The target is a phage head-tail adapter protein from Lactobacillales. The site is a face of beta strands bearing aromatic and aliphatic side chains, flanked by a long loop with an exposed phenylalanine and a shorter, charged loop. All structures and binding outcomes here are computed, not measured.

Target sequence: MNPLRKRLVFDIYKSTPVRGPSGSLKDGWVKQDAQIVVSLYDQSAQNQLTFGSSGARVKQYDYLGLTKKKTLIAGKYRLERDGVKYLVKGVNNEGRLAQLFLEVIANG

Starting minibinder, 84 residues: HPLPPGHVPIINVPKDGGPLEVRTLPLNKDMSVEARVNILAKALKMIEDLIEKYPKYRKELEKYKKMVIKMLDGFVDPDDDDQQ

Here is the predicted structure of the unmutated complex.
Amino acid sequence: MNPLRKRLVFDIYKSTPVRGPSGSLKDGWVKQDAQIVVSLYDQSAQNQLTFGSSGARVKQYDYLGLTKKKTLIAGKYRLERDGVKYLVKGVNNEGRLAQLFLEVIANG
Amino acid sequence: HPLPPGHVPIINVPKDGGPLEVRTLPLNKDMSVEARVNILAKALKMIEDLIEKYPKYRKELEKYKKMVIKMLDGFVDPDDDDQQ
Repeated sequence: MNPLRKRLVFDIYKSTPVRGPSGSLKDGWVKQDAQIVVSLYDQSAQNQLTFGSSGARVKQYDYLGLTKKKTLIAGKYRLERDGVKYLVKGVNNEGRLAQLFLEVIANG
Repeated sequence: HPLPPGHVPIINVPKDGGPLEVRTLPLNKDMSVEARVNILAKALKMIEDLIEKYPKYRKELEKYKKMVIKMLDGFVDPDDDDQQ
């Protein structure tokens, strides 16, 4: 009964501003000590679903992740597993589980 | 009164600034778990985008957002014993 609910363990990287004396550096990514367990749901195959005329075409992520860990912030964290990087594009913490909207970074 | 169980809100924002137009879409039991989660995830993202685009409807949109989140909470917990 467990179709595609993959409970995967990811490394967490936090966007941490790194500036030299010149201040020209942007963001660094610092691996965190903790890992995160996420149930992933593939969203890429359902691009044709439309919910009304007002806002139906905003599909900018590859996976929905569900997790107990509510410490991630959109735009400030990246997950990594098996060489694949997942940018955290959106986070909703209002329910029992956090919803993570994830986009795969393809360039490795 | 909340949406019927297993229903997803379909929301249109009227061009004239009037009340939101909301209908419901039942999630069929014949759908796989992944398909139902996909629909709920897209609905959630749409509502979040509508809140950002149309702040005057925020309170009403937040109501529908919470209903969708509650349905998502019912599908998966990675390793928690609270959910069954």

The binder's first helix lies across the strands, with A41 on target L64, L44 and K45 on target F101, and I39, K42 and M46 around target F51. Its second helix meets the charged loop, where K65 pairs with target E94 and D73 hydrogen-bonds to the backbone of target R96 and L97. Each variant is made from, and compared with, the incumbent, the best design so far. Residues belong to the binder unless marked as the target's.

For V13Q+D73V+P78L+Q83Y, the predicted binding verdict is unfavorable. The variant cannot be placed reliably, so only the old contacts offer clues. Valine cannot make D73's side-chain hydrogen bonds, a plausible cost, but V13 on target S54 and P78 at target R7 change too.

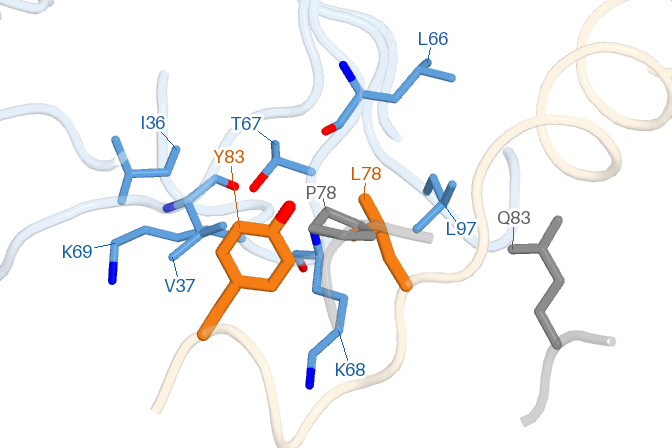
Q83Y and P78L, overlaid on the earlier pose near target V37, L66 and K68, with old side chains gray, new ones orange and target residues blue. Throughout, dashed lines are the polar contacts of just the one model drawn; the text follows the consensus of the predictions, so the two can differ.

In the V33A+K66E+D73S variant, modelled recognition of the target is poorer. Again the pose is uncertain. Alanine trims the side chain that rested on target P3, and serine may be too short to stand in for D73; K66 had no steady contact to lose.

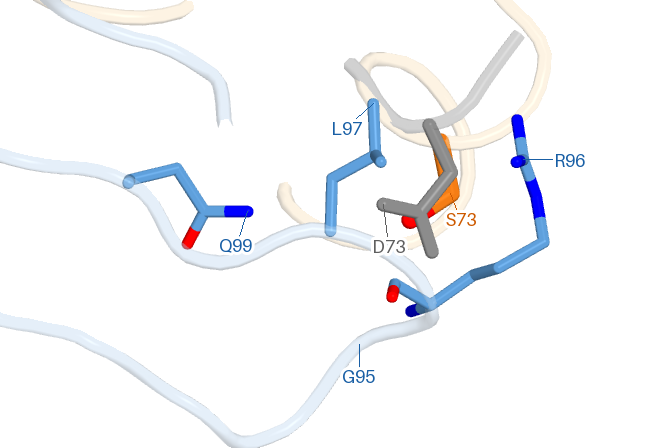
D73S, overlaid on the earlier pose beside target G95, R96 and L97.

Built into the incumbent, E62K+D73M+D77Y is predicted to loosen binding. E62K should relieve repulsion from target E94, but methionine gives up the D73 carboxylate that engages the target's loop backbone. Without a dependable pose, these effects cannot be weighed.

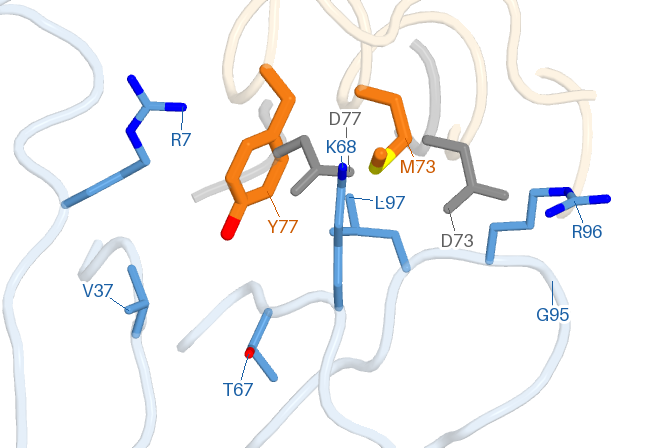
D77Y and D73M near target R7, K68, R96 and L97.

For E48M alone, the computed verdict is favorable, and this becomes the incumbent. Glutamate hydrogen-bonded to target N92; methionine lies against both target N92 and F101, while K65 picks up a bond to that asparagine. Covering the aromatic ring with a flexible nonpolar chain appears to outweigh the hydrogen bonds lost at E34 and D73.

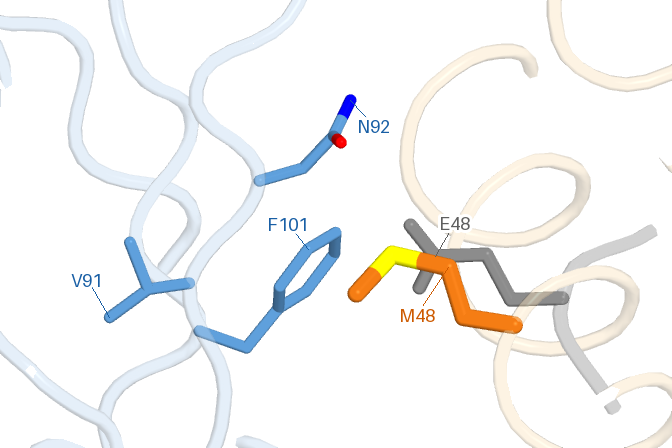
E48M beside target V91, N92 and F101.

With M48Q, predicted recognition is poorer, so methionine stays. Glutamine recovers the hydrogen bond to target N92, but K65 loses its own and position 48 leaves target F101. Since glutamine is neutral and similar in size, methionine's advantage probably comes from nonpolar packing rather than simply removing a charge.

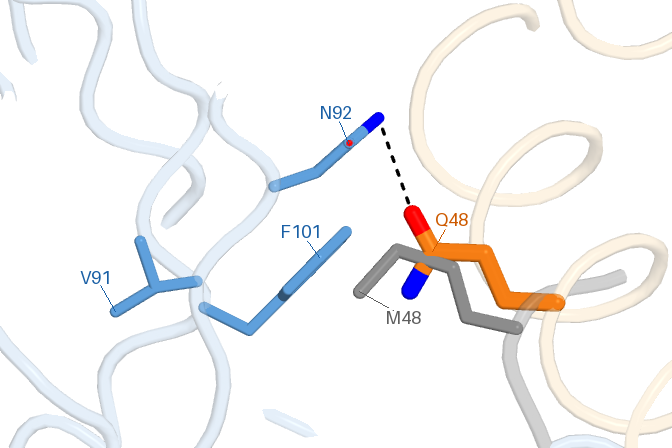
M48Q beside target V91, N92 and F101.

Introducing E34N+D79K+Q83N tightens modelled binding, and all three swaps carry forward. Position 34 trades a salt bridge with target R5 for a hydrogen bond to the backbone of target D42. K79 has no lasting contact and N83 only brushes the target, but D73 regains its lost bonds and the D80 backbone engages target R7. No single swap can take the credit.

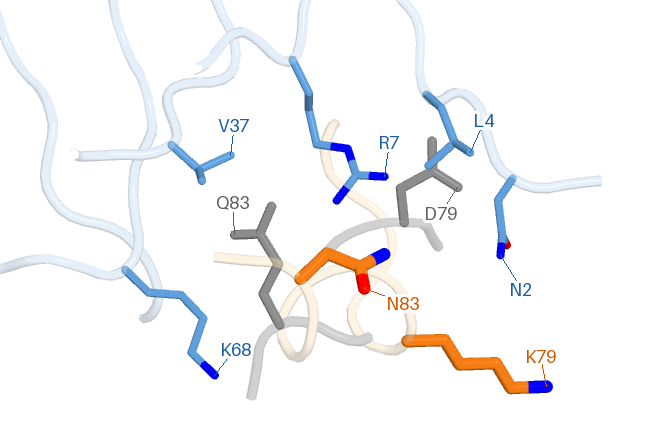
Q83N and D79K near target R7, V37 and K68.

For N38L+A41R+F75Y+D80L, the predicted verdict is strongly unfavorable. No trustworthy pose emerges. A41 sat against target L64, where a long, charged arginine would probably fit badly. N38's hydrogen bond to target Q43 is also given up, however, and the swaps are not separated here.

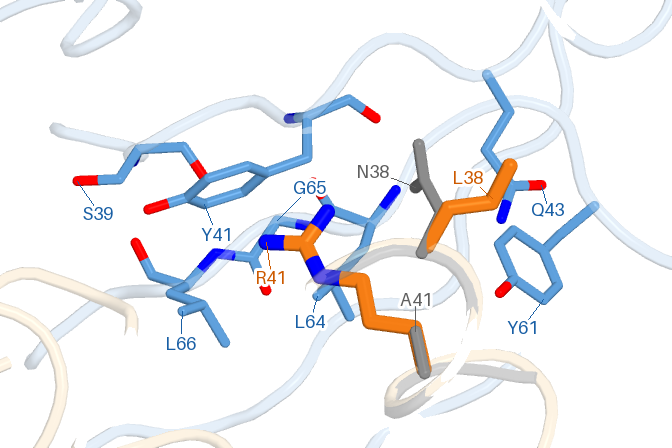
N38L and A41R, overlaid on the earlier pose near target Y41, Q43 and L64.

In the E62Q+D73N+F75N+D82E variant, computed recognition is poorer. Q62 removes the like-charge pairing with target E94, N75 loses a glancing contact with target Y41, and position 82 stays peripheral. N73 keeps its own backbone bond to target R96 but drops those to the backbone of target R96 and L97. That suggests the loop prefers a carboxylate even to a matching amide.

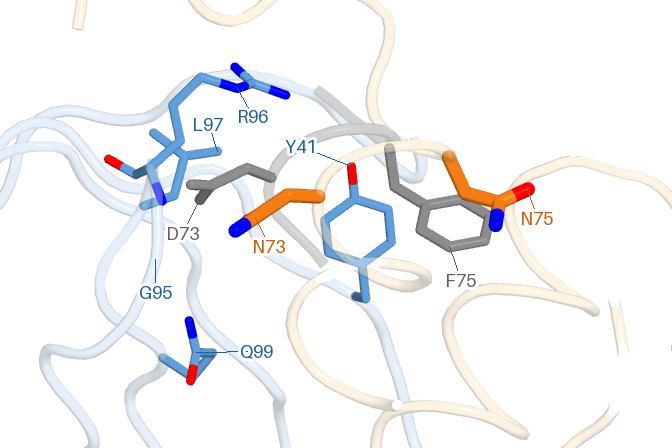
D73N and F75N near target Y41, R96 and L97.

Added to the incumbent, A35N+K42I+P78W roughly preserves predicted binding and is not kept. The pose shifts: I42 meets target N47 and F51, and W78 spreads across a patch including target V37, L66 and L97. Meanwhile D73 and V76 lose contacts with target L97, and D81 with target K68, so gains and losses may cancel.

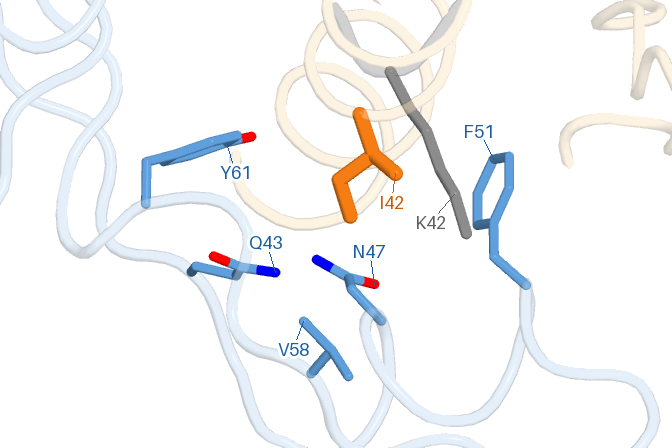
K42I among target N47, F51, V58 and Y61.

For A35F+K42M+L44Q+N83Q, the modelled verdict is strongly unfavorable. F35 finds target Q46 and M42 finds target F51 and Y61, but position 44 leaves target F101 and hydrogen-bonds to target Q99. K65 and D73 also lose bonds. A polar amide beside the aromatic patch is a reasonable suspect, echoing M48Q, though it is not isolated.

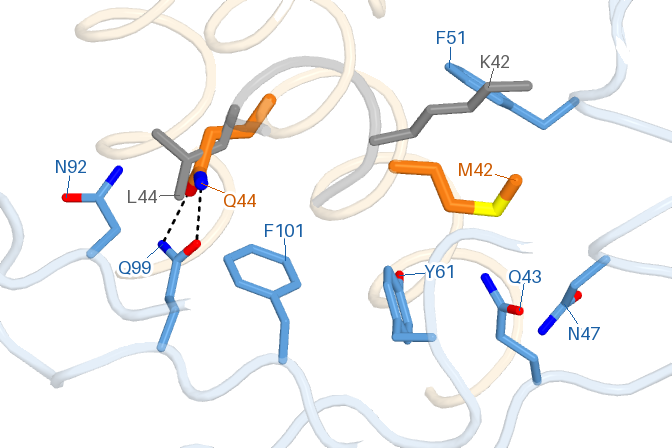
K42M and L44Q near target F51, Y61, Q99 and F101.

In the N34S+D81E+N83Q variant, predicted recognition is essentially intact, and the incumbent stays. S34 exchanges the bond to target D42 for contact with target L4. E81 loses the salt bridge to target R96 but gains a backbone bond to target K68, and Q83 settles on target V37. These look like even trades.

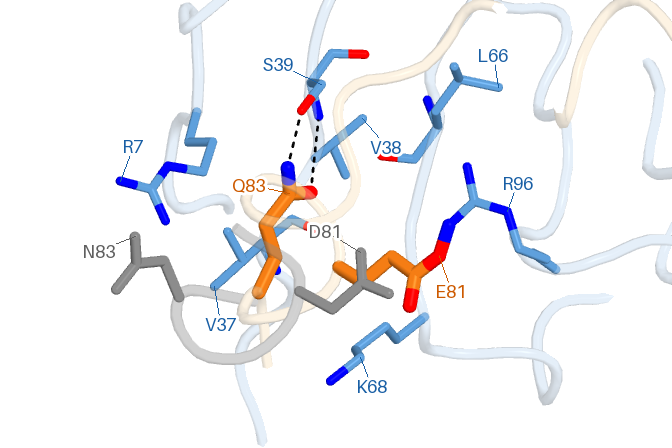
D81E and N83Q near target V37, K68 and R96.

Introducing L44F+E62T+D77P+D80V is predicted to loosen binding sharply. The binder's placement becomes uncertain. Phenylalanine may crowd the space leucine filled against target Q99 and F101, or proline may distort the loop before the third helix; neither idea can be checked from contacts.

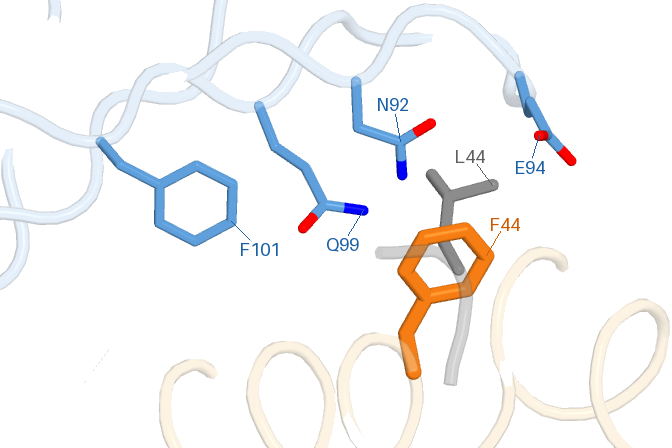
L44F near target N92, Q99 and F101.

For N34S+M48D+K79D+D81E, the computed verdict is strongly unfavorable. There is no reliable pose to inspect, but N34S and D81E were tolerated earlier, which points toward the other two. K79 had no steady partner, whereas M48D puts a short, charged group where methionine covered target F101, making it the likelier cause.

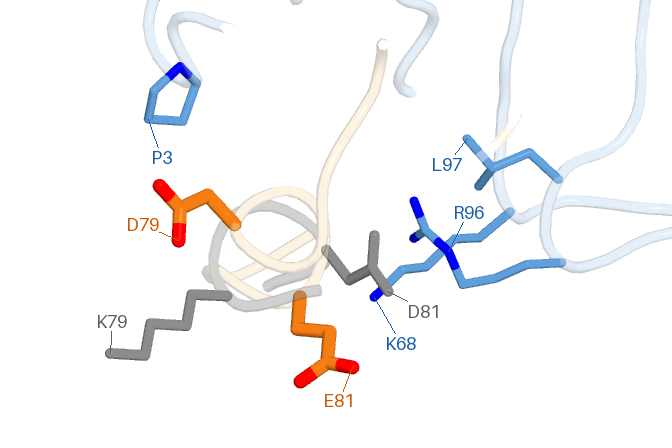
D81E and K79D near target P3, K68 and R96.

With K65H, modelled recognition is poorer. Lysine reached both target N92 and E94, through a hydrogen bond and a salt bridge; histidine only grazes the glutamate. Being shorter and mostly uncharged, it probably cannot replace that ion pair, despite some new contacts elsewhere.

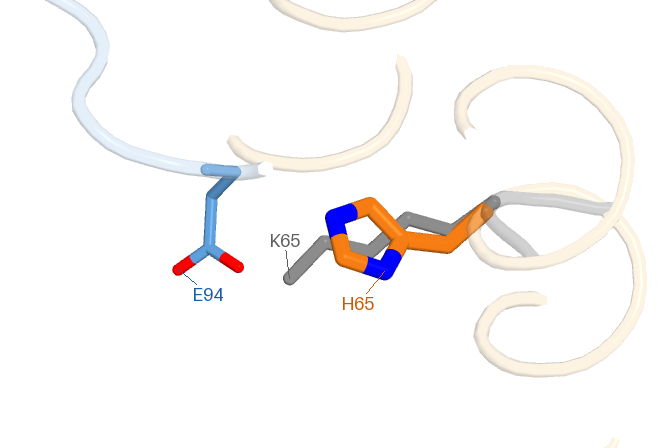
K65H beside target E94, with the old binder overlaid on the new pose.

Built into the incumbent, A35F+N38L+K45R+L50R greatly tightens predicted binding, and all four swaps are kept. The pose shifts. F35 and L38 both lie on target L49, with L38 also against target Q43, A45 and Q46. R45 retains lysine's packing on target Y61 and F101, adds target V58, and hydrogen-bonds to target Q43 and Q46, as suits a broad guanidinium group. R50 merely skims target G55 and A56.

R23 and K42 also gain bonds to the backbone of the target's long loop, while A41 leaves target L64, L44 leaves target F101 and K65 loses target N92. Fuller engagement of that loop and the adjoining residues probably drives the gain. N38L also appeared in a much poorer variant, so its company matters.

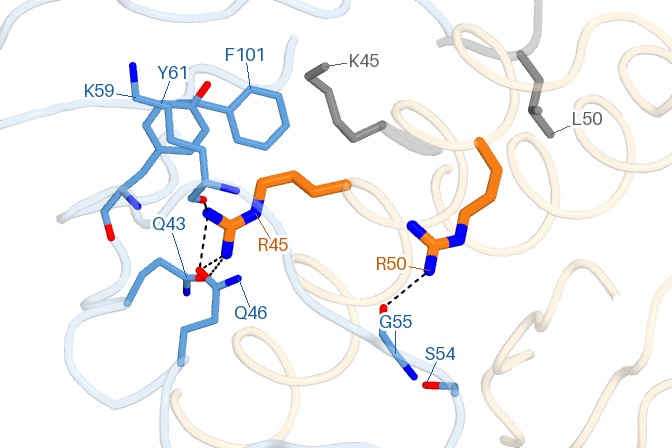
K45R and L50R near target Q43, Q46, G55, Y61 and F101.

For D81E alone, the predicted verdict is unfavorable. Glutamate keeps the salt bridge to target R96 but loses the backbone bond to target K68. In the earlier neutral variant it also managed only one of these, as did the aspartate it replaced. In the present pose, the shorter aspartate seems to allow both.

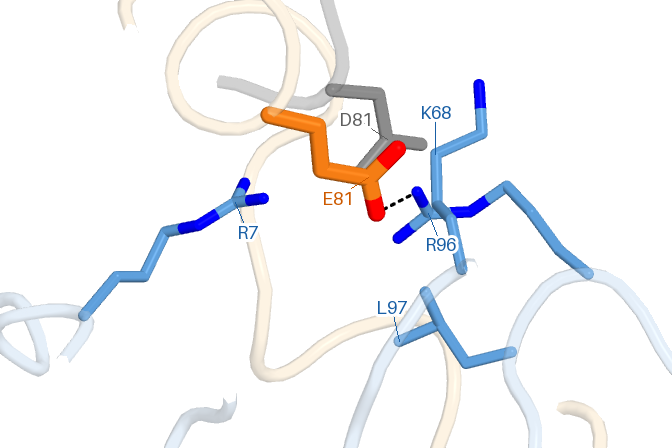
D81E near target R7, K68 and R96.

In the L38N+R50M+N83Q variant, computed recognition is much poorer. N38 bonds to the backbone of target D42 and lets go of target A45, Q46 and L49. The pose shifts, restoring the older A41 and L44 contacts while R23 and F35 lose the long loop. Positions 50 and 83 made only faint contact, so losing leucine is the likeliest explanation.

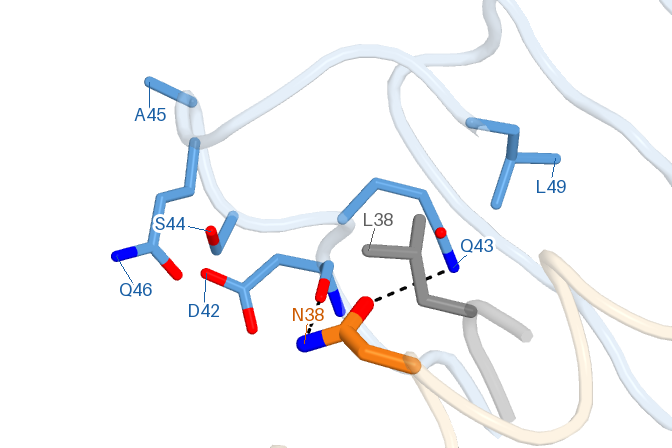
L38N beside target D42, Q43, Q46 and L49.

Introducing I11V leaves predicted binding about the same, and the incumbent stands. Neither side chain at this first-strand position has a steady contact with the target, consistent with an indifferent result.

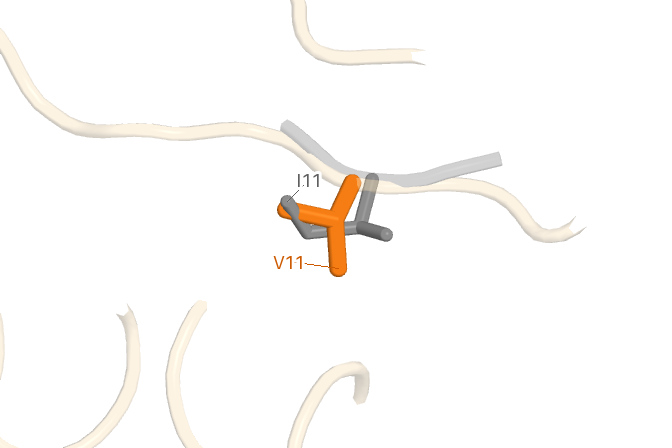
I11V, with no target residue close enough to draw.

The best design overall carries E34N+A35F+N38L+K45R+E48M+L50R+D79K+Q83N. It is predicted to bind far better than the start, with a confidently modelled interface.

Final sequence: HPLPPGHVPIINVPKDGGPLEVRTLPLNKDMSVNFRVLILAKALRMIMDRIEKYPKYRKELEKYKKMVIKMLDGFVDPKDDDNQ

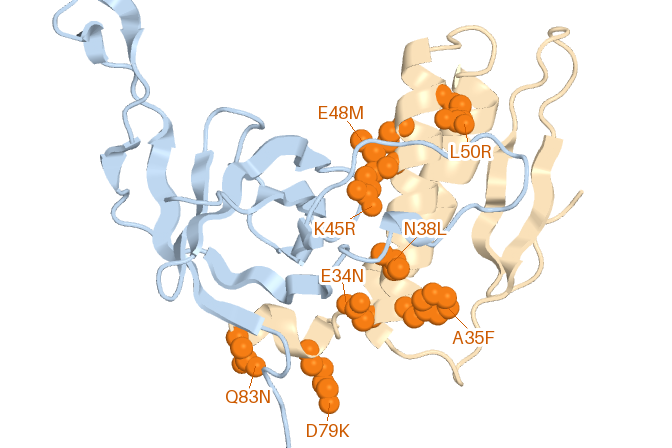
The final complex, with the target pale blue, the binder pale orange and side chains that differ from the start as orange spheres.

The predictions favor a first helix that joins the target's long loop to its aromatic patch. That means nonpolar side chains at 35 and 38 against target L49, I39 and M46 on target F51, and long basic residues at 42 and 45 that both pack and donate hydrogen bonds. They also favor methionine at 48 on target F101, lysine at 65 opposite target E94, and aspartate at 81 between target K68 and R96. Those last three preferences rest on single swaps; the others are inferred from contacts and grouped changes, as is the case for aspartate at 73 against the backbone of target R96 and L97.

The models disfavor polar residues at 48, histidine at 65 and, in the final pose, a longer acid at 81. With less certainty, they argue against replacing D73, returning 38 to asparagine, putting arginine at 41, or making L44 polar or bulkier. Added contact alone, as with tryptophan at 78, need not improve predicted binding: the favored designs cover the target's nonpolar patches while keeping their polar anchors on its charged loop.